Tuning a nanobody against a HicB antitoxin

The starting design is a 124-residue nanobody that sits across a strand and a neighbouring helix of its target, a HicB family antitoxin from a type II toxin-antitoxin system of Lactobacillaceae. All structures and outcomes here are model predictions, not experimental findings.

Target sequence: MKYLYYALFTENEQGQYEVEFPDFSPHVATFGNNMSDALKMARDALSGYLLVLEDPDDSLPPTTPPGKITIPQNSLLIPIEVDTTLAREREENILVKKR

Starting nanobody: QVQLVESGGGLVQAGGSLRLSCAASGFTSRLSSDAWFRRAPGKEREFVAAIRAYDDYTYYTDSVKGRFTISRDHAKNTVSLQMNSLRPEDTAVYYCARTKVFGSSPRAEYYDYWGQGTRVTVSA

Predicted complex (target, then binder):
Amino acid sequence: MKYLYYALFTENEQGQYEVEFPDFSPHVATFGNNMSDALKMARDALSGYLLVLEDPDDSLPPTTPPGKITIPQNSLLIPIEVDTTLAREREENILVKKR
Amino acid sequence: QVQLVESGGGLVQAGGSLRLSCAASGFTSRLSSDAWFRRAPGKEREFVAAIRAYDDYTYYTDSVKGRFTISRDHAKNTVSLQMNSLRPEDTAVYYCARTKVFGSSPRAEYYDYWGQGTRVTVSA
């Protein structure tokens, strides 16, 4: 299943990008040491969290429209799209290799 | 109630290695992460590394990448930090911490539980 949620990226004094998802606050947070790394970590964290929620018969929150998200002064609002079908297939392949 | 106890600190020469351990007791969850922070004299605590319980995905601050390795032993509920190629700048008290946040954060306030710390001194 494809999902899109908006993430807030905030650069800290060490040059890292801290990532949080308003629709899942405060339960999902990650970071990267640069923007490219932070994007990768954001997709990975969102995918992993969504896989956990789908399994325990949980309902997902609807995506908040970007115009309704409060963006702090030092933050960027970035759309993060993931596909839980692909993420679940990768998880199954990893488990087979780890056997 | 979670308790975290660090061990393995000590004095080591620059270029040497140490392995820190964190023994955890209490609840376990696929949604939690364990991390190592460090505090050098006169500085604030800084993030070092984290490992996510869900799939053992790891995070490192840039200054330790390639030198430090975080790992988890699920059977013993322990988290380790293998520190290689140590430098005097790595001198600090090292703390084990646990959060319920999925993923990880470099911010200490995201961590709910803390150990007492273990001192690492790296001599020139």

Residues are numbered sequentially along each chain, with no antibody scheme. The binder's CDR3 loop forms backbone hydrogen bonds with target His27, Ala29 and Thr30, sets Phe102 against the helix, and pairs Arg107 with target Glu18. From CDR2, Arg52 forms a salt bridge with target Asp44, while Leu31 of CDR1 rests further along that helix. The framework touches target Phe31 and Asn33.

The first round puts isoleucine in place of the binder's Leu31, lysine in place of Arg52, arginine in place of Tyr57 and aspartate in place of Ser104. The variant is predicted to bind worse and is set aside. It has no reliable pose, so its contacts are unknown. Lysine might reach target Asp44 less well than arginine, but no single replacement can be blamed.

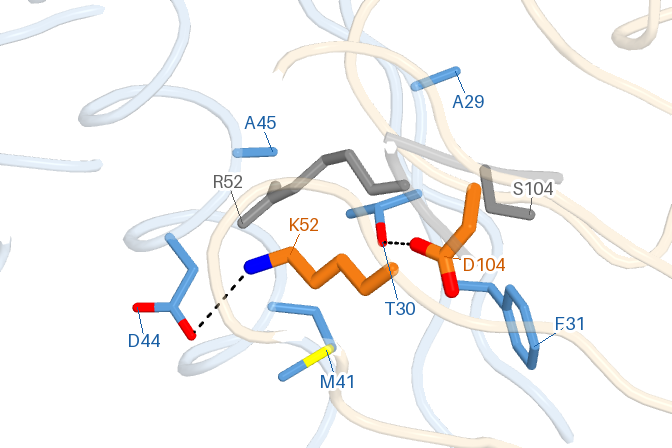
Aspartate at 104 and lysine at 52 near target Thr30 and Asp44, with old side chains gray, new ones orange and target residues blue. The close-ups each come from a single predicted structure, whose polar contacts are dashed; the text goes by what most predictions agree on, which may be fewer bonds.

Next come tryptophan in place of both Leu31 and Tyr59, asparagine in place of Phe102 and glutamate in place of Ser104. Predicted affinity decreases sharply, and the placement is uncertain. Phe102 normally covers target Ala45, Gly48 and Tyr49, a largely nonpolar patch that probably suits a small polar amide poorly.

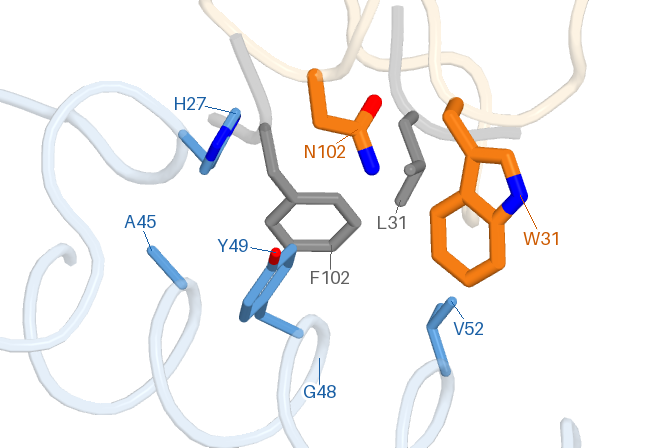
Asparagine at 102 and tryptophan at 31, overlaid on the earlier pose near target Tyr49 and Val52.

With asparagine in place of Tyr57 and alanine in place of Val101, round three comes out behind in the prediction. Both side chains shrink where the originals lean on the target, Tyr57 on Met41 and Val101 on Val28 and Ala29. Without a dependable pose, the cause stays open.

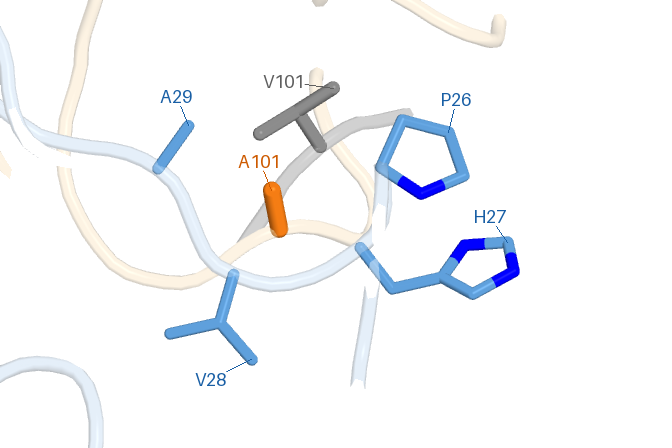
Alanine at 101 beside target Val28 and Ala29.

Round four tries methionine in place of Arg52, asparagine in place of Tyr57, phenylalanine in place of Tyr59 and tyrosine in place of Val101. This is expected to be a weaker binder. No clear arrangement emerges, though uncharged methionine cannot keep the salt bridge to target Asp44, which may contribute.

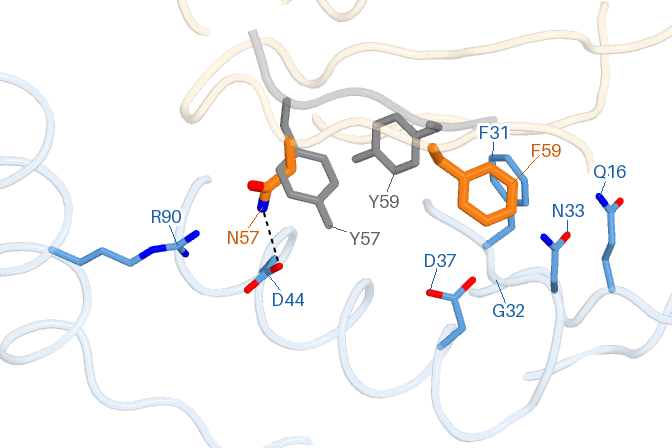
Phenylalanine at 59 and asparagine at 57 with target Phe31, Asn33 and Asp44.

Aspartate in place of Lys100, in CDR3, is predicted to be beneficial. Neither side chain touches the target steadily, so the charge reversal probably acts indirectly, perhaps through the loop's shape. Neighbouring Val101 gains contact with target Pro26 and His27, while Ser104 loses its backbone bond to target Thr30. This becomes the best design so far.

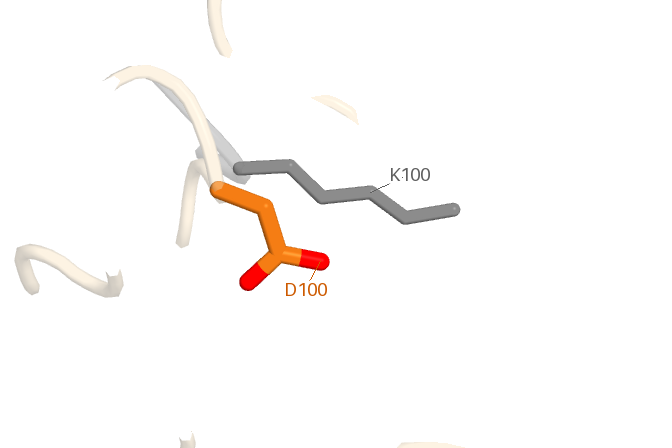
Aspartate at 100, with no target residue close enough to draw.

Round six adds tyrosine in place of Leu31, glutamine in place of Tyr59, threonine in place of Phe102 and lysine in place of Arg107. The result is predicted to bind far worse, with no trustworthy pose. Losing two aromatic rings is a plausible cost: Tyr59 lies on target Phe31 and Met41, and Phe102 on the helix.

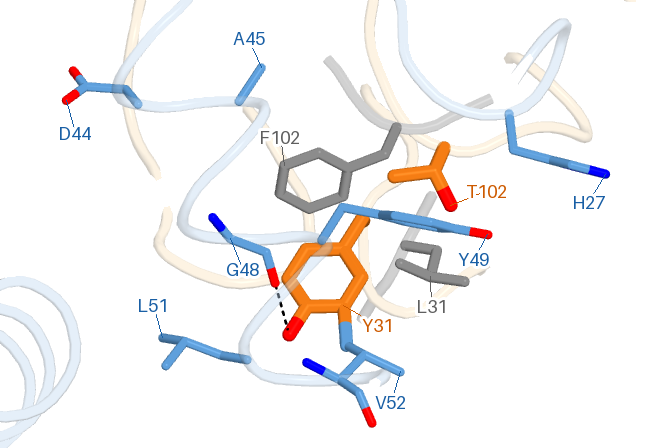
Threonine at 102 and tyrosine at 31 near target Gly48, Tyr49 and Val52.

On its own, isoleucine in place of Leu31 is predicted to be neutral. Leucine touches target Tyr49 and Val52, whereas isoleucine, which branches closer to the backbone, keeps only Val52. The lost contact seems to matter little, and Leu31 stays.

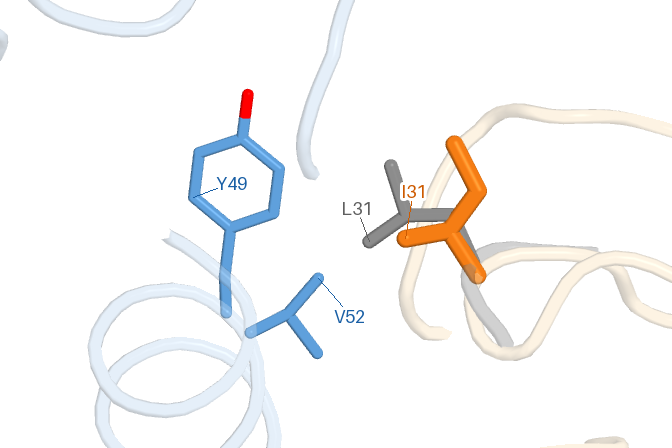
Isoleucine at 31 beside target Tyr49 and Val52.

Round eight rewrites part of CDR3, with lysine in place of Gly103, alanine in place of both Ser104 and Pro106, and threonine in place of Ser105. It comes out far behind in the prediction and cannot be placed reliably. Gly103 skims target Ala29 and Thr30, where lysine may not fit. Removing Pro106 could also loosen the loop and its hold on target Glu18 and Phe31.

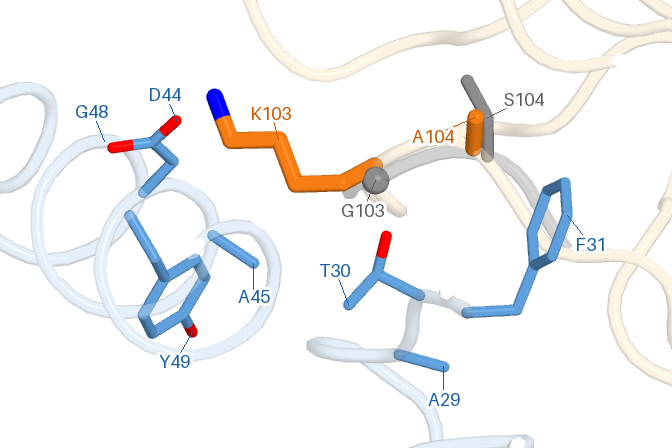
Alanine at 104 and lysine at 103 near target Ala29, Thr30 and Asp44.

Threonine in place of both Ser104 and Ser105 leaves predicted affinity about the same. Thr104 keeps the backbone bond to target Ala29 and adds a hydrogen bond to Thr30. Thr105, with its extra methyl group, rests on target Ala29, which serine only grazes. The added contacts bring no clear gain, and the pair is not kept.

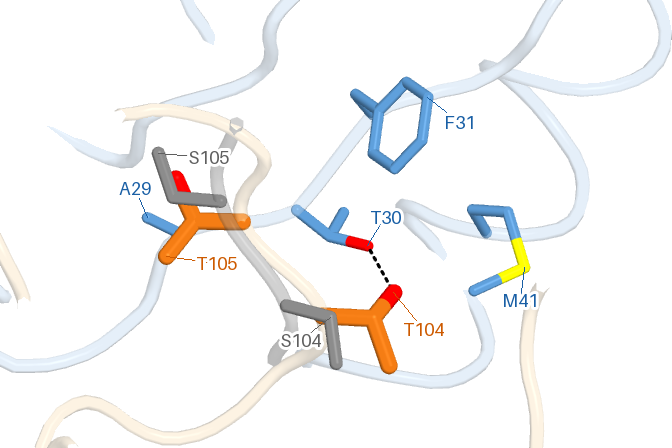
Threonines at 104 and 105 beside target Ala29, Thr30 and Phe31.

Round ten combines asparagine in place of Tyr57 with threonine in place of Ser105, and predicted affinity increases. Position 57 trades its contacts with target Lys40 and Met41 for a hydrogen bond to Asp44, a natural partner for an amide, and Thr105 settles against target Ala29. Elsewhere, binder Arg30 reaches target Val52 and Glu54, and binder Thr61 bonds to target Gln16. The credit cannot be divided, and both replacements enter the best design so far.

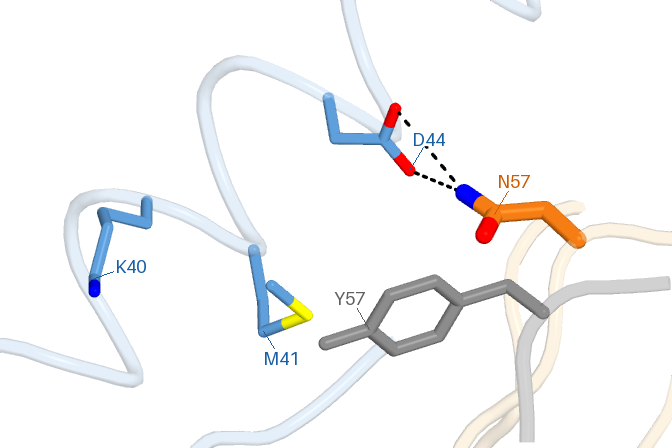
Asparagine at 57 with target Lys40, Met41 and Asp44.

Methionine in place of both Tyr59 and Gly103, serine in place of Val101 and phenylalanine in place of Pro106 are together predicted to be strongly deleterious. The pose is unresolved. Serine offers less nonpolar surface to the target stretch from Pro26 to Ala29, and the added bulk at 103 and 106 may crowd the strand.

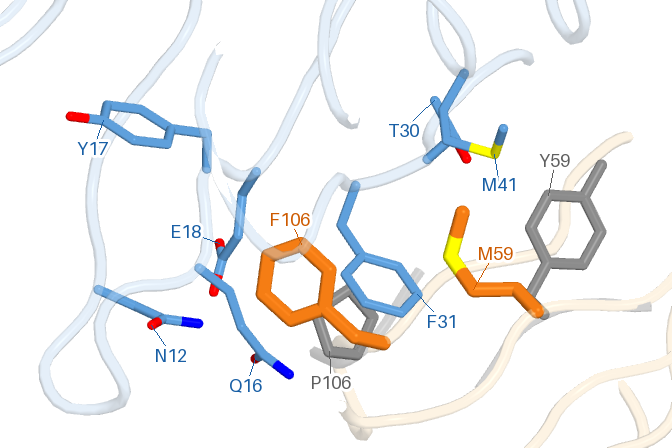
Methionine at 59 and phenylalanine at 106, overlaid on the earlier pose near target Glu18, Phe31 and Met41.

Round twelve brings proline in place of Arg30, isoleucine in place of Leu31, arginine in place of Asn57 and glycine in place of Ser104. This is expected to be a stronger binder. Arg57 lies against target Asp44 and turns the hydrogen bond into a salt bridge, while Phe102 extends its reach to target Val52. Other contacts fade: Pro30 gives up target Val52 and Glu54, Ile31 only brushes the helix, and Gly104 loses the backbone bond to target Ala29. The new charge pair is an appealing explanation, but it is not tested alone, and Arg57 also appears in the unsuccessful first round. All four replacements carry forward.

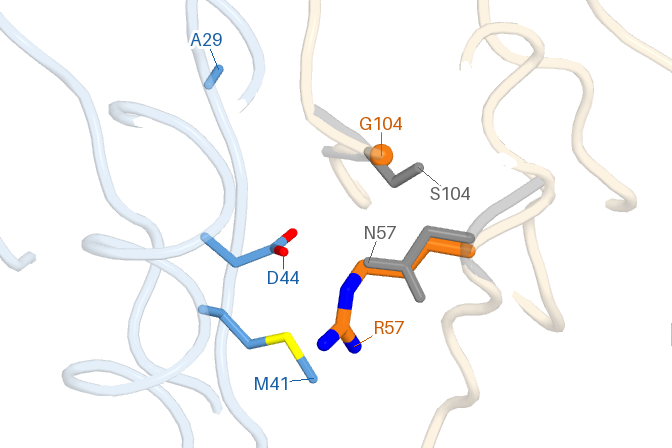
Glycine at 104 and arginine at 57 with target Ala29, Met41 and Asp44.

Alanine in place of Val101 comes out level in the prediction. Valine touches target Pro26, Val28 and Ala29, while alanine touches His27 instead. Neighbours appear to compensate, as binder Tyr110 meets target Pro26 and a backbone bond to target Thr30 passes from Gly103 to Gly104. Valine is retained.

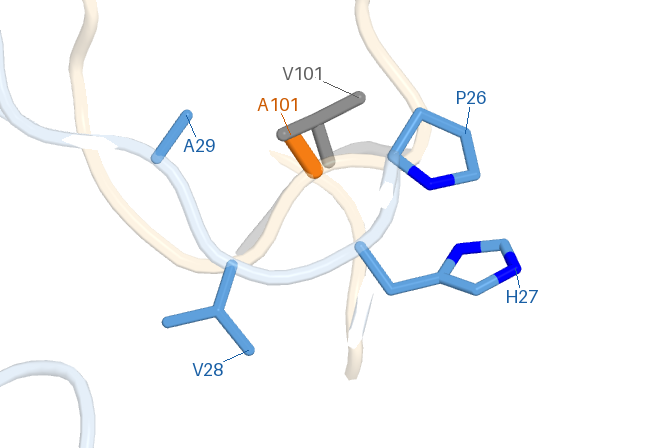
Alanine at 101 with target Pro26, His27, Val28 and Ala29.

Round fourteen uses histidine in place of Tyr59, arginine in place of Phe102, alanine in place of Gly104 and lysine in place of Arg107. Predicted affinity decreases steeply, leaving no convincing pose. One likely difficulty is putting a charged arginine on the nonpolar helix face that phenylalanine covers.

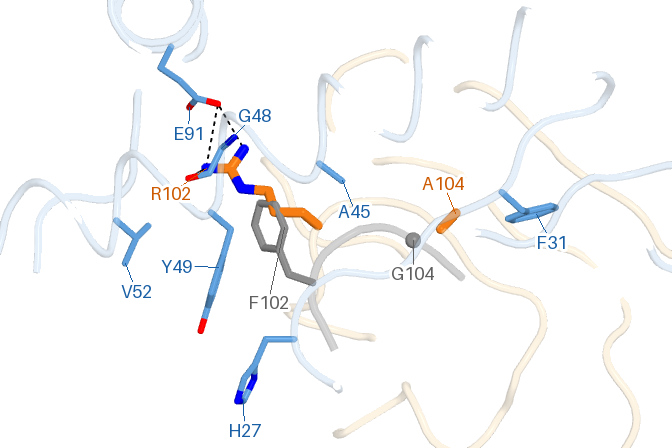
Arginine at 102 and alanine at 104 near target Phe31, Ala45 and Tyr49.

With tyrosine in place of Arg57 and leucine in place of Gly103, the nanobody is predicted to bind much worse. Its position is uncertain, but tyrosine cannot form the salt bridge to target Asp44. Leucine may also be too bulky where glycine brings the backbone close enough to bond to target Thr30.

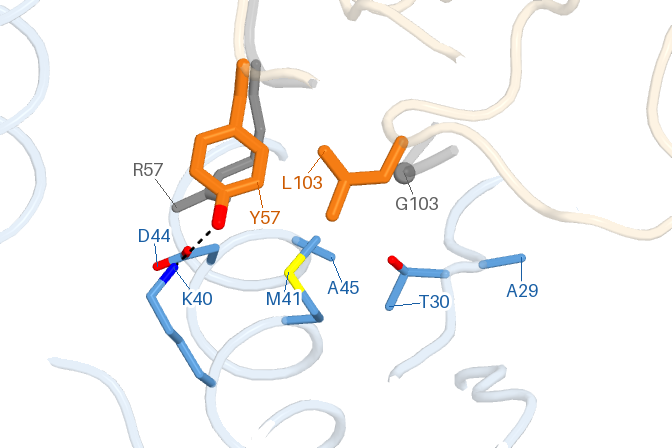
Leucine at 103 and tyrosine at 57 near target Thr30, Met41 and Asp44.

Round sixteen has methionine in place of Val101, threonine in place of Phe102, leucine in place of Gly103 and lysine in place of Arg107. A far weaker binder is expected. No settled pose shows why, though shrinking the residue on the target helix while enlarging its neighbours could spoil the fit of CDR3.

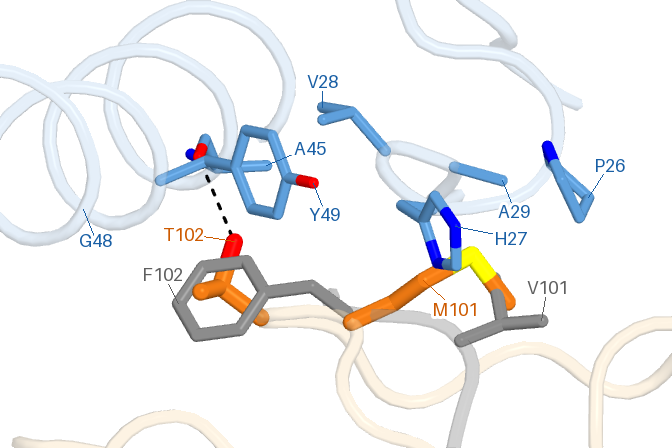
Threonine at 102 and methionine at 101 near target His27, Ala29 and Tyr49.

Leucine in place of Ile31, together with alanine in place of Val101, is predicted to be neutral. Leucine restores packing against target Tyr49 and Val52, while alanine barely reaches the stretch that valine covers. Binder Tyr110 again picks up target Pro26. Both positions seem tolerant of these modest nonpolar swaps, and the best design so far stands.

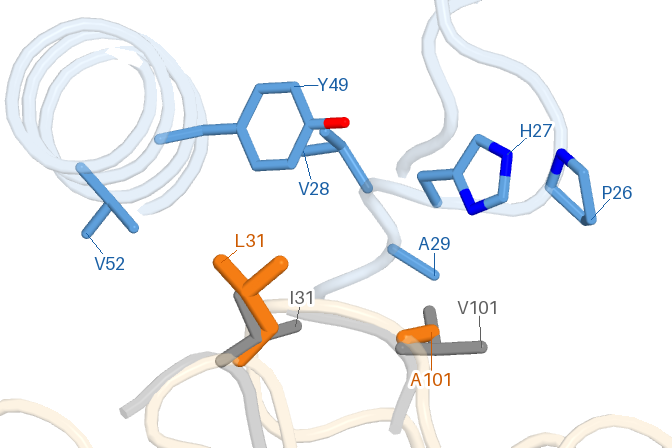
Alanine at 101 and leucine at 31 with target Pro26, Ala29, Tyr49 and Val52.

Arginine in place of Tyr54 and tryptophan in place of Arg107 come out far behind in the prediction. Arg54 keeps contact with target Val52 and exchanges a hydrogen bond to Glu91 for a salt bridge. Trp107 lies on target Glu18, Thr30 and Phe31 but forfeits salt bridges to Glu18 and Glu20. Binder Asp55 now sits near the like charge of target Glu91, and the framework loses contacts with target Gln16, Phe31 and Asn33. This suggests that the whole nanobody shifts, at a cost the new contacts do not repay.

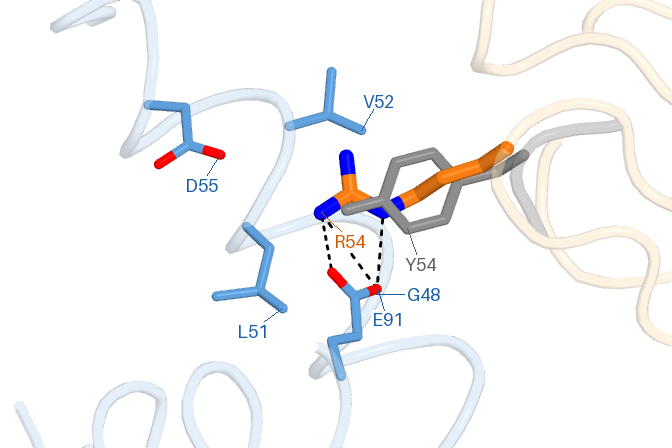
Arginine at 54 near target Val52 and Glu91.

Round nineteen puts tyrosine in place of Arg57, arginine in place of Val101, histidine in place of Phe102 and threonine in place of Arg107. The set is predicted to be highly deleterious and yields no credible pose. It removes two arginines that pair with target acids and makes the ring at 102 more polar, any of which could contribute.

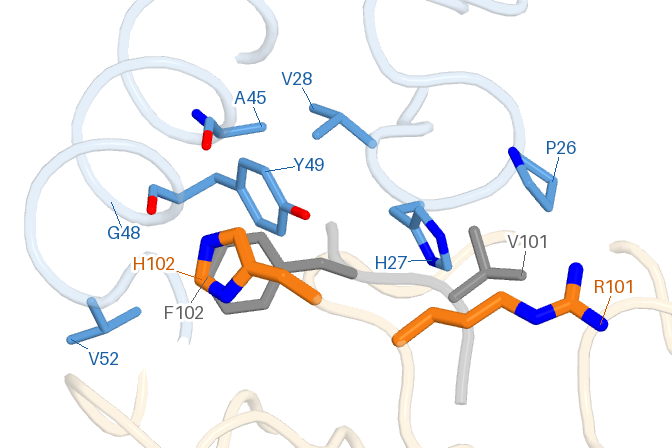
Histidine at 102 and arginine at 101 near target His27, Ala45 and Tyr49.

The best design overall comes from round twelve and is predicted to bind far better than the start, with a confidently modelled interface. It carries Pro30, Ile31, Arg57, Asp100, Gly104 and Thr105.

Final nanobody: QVQLVESGGGLVQAGGSLRLSCAASGFTSPISSDAWFRRAPGKEREFVAAIRAYDDRTYYTDSVKGRFTISRDHAKNTVSLQMNSLRPEDTAVYYCARTDVFGGTPRAEYYDYWGQGTRVTVSA

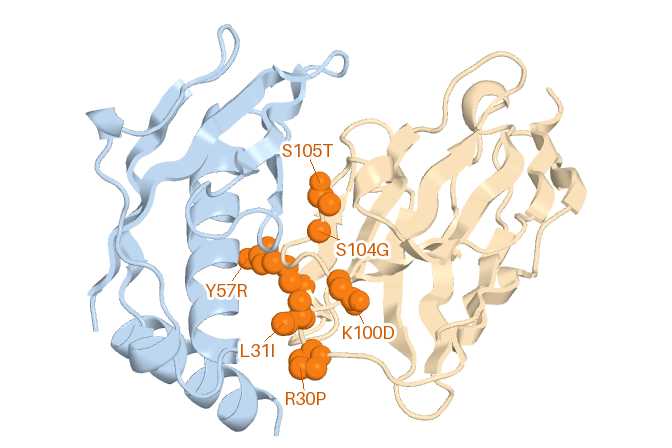
The final complex, with the target pale blue, the binder pale orange and side chains that differ from the start as orange spheres.

Against this target, the predictions favor aromatic packing flanked by positive charge. The binder's Phe102 covers the target helix from Ala45 to Val52 while its backbone bonds to target His27 and Ala29. Tyr59 lies on target Phe31 and Met41, and Tyr54 on target Val52 and Glu91. Arginines at 52 and 57 meet target Asp44, and Arg107 meets target Glu18 and Glu20. Within CDR3, the predictions favor glycine at 103, proline at 106 and aspartate over lysine at 100, even without a direct contact there. Positions 31 and 101 accept modest nonpolar alternatives.

The changes to avoid are polar or charged residues at 102, bulk at 103 and the loss of Arg107. Every variant carrying one is predicted to bind far worse, although each is tried only alongside other replacements.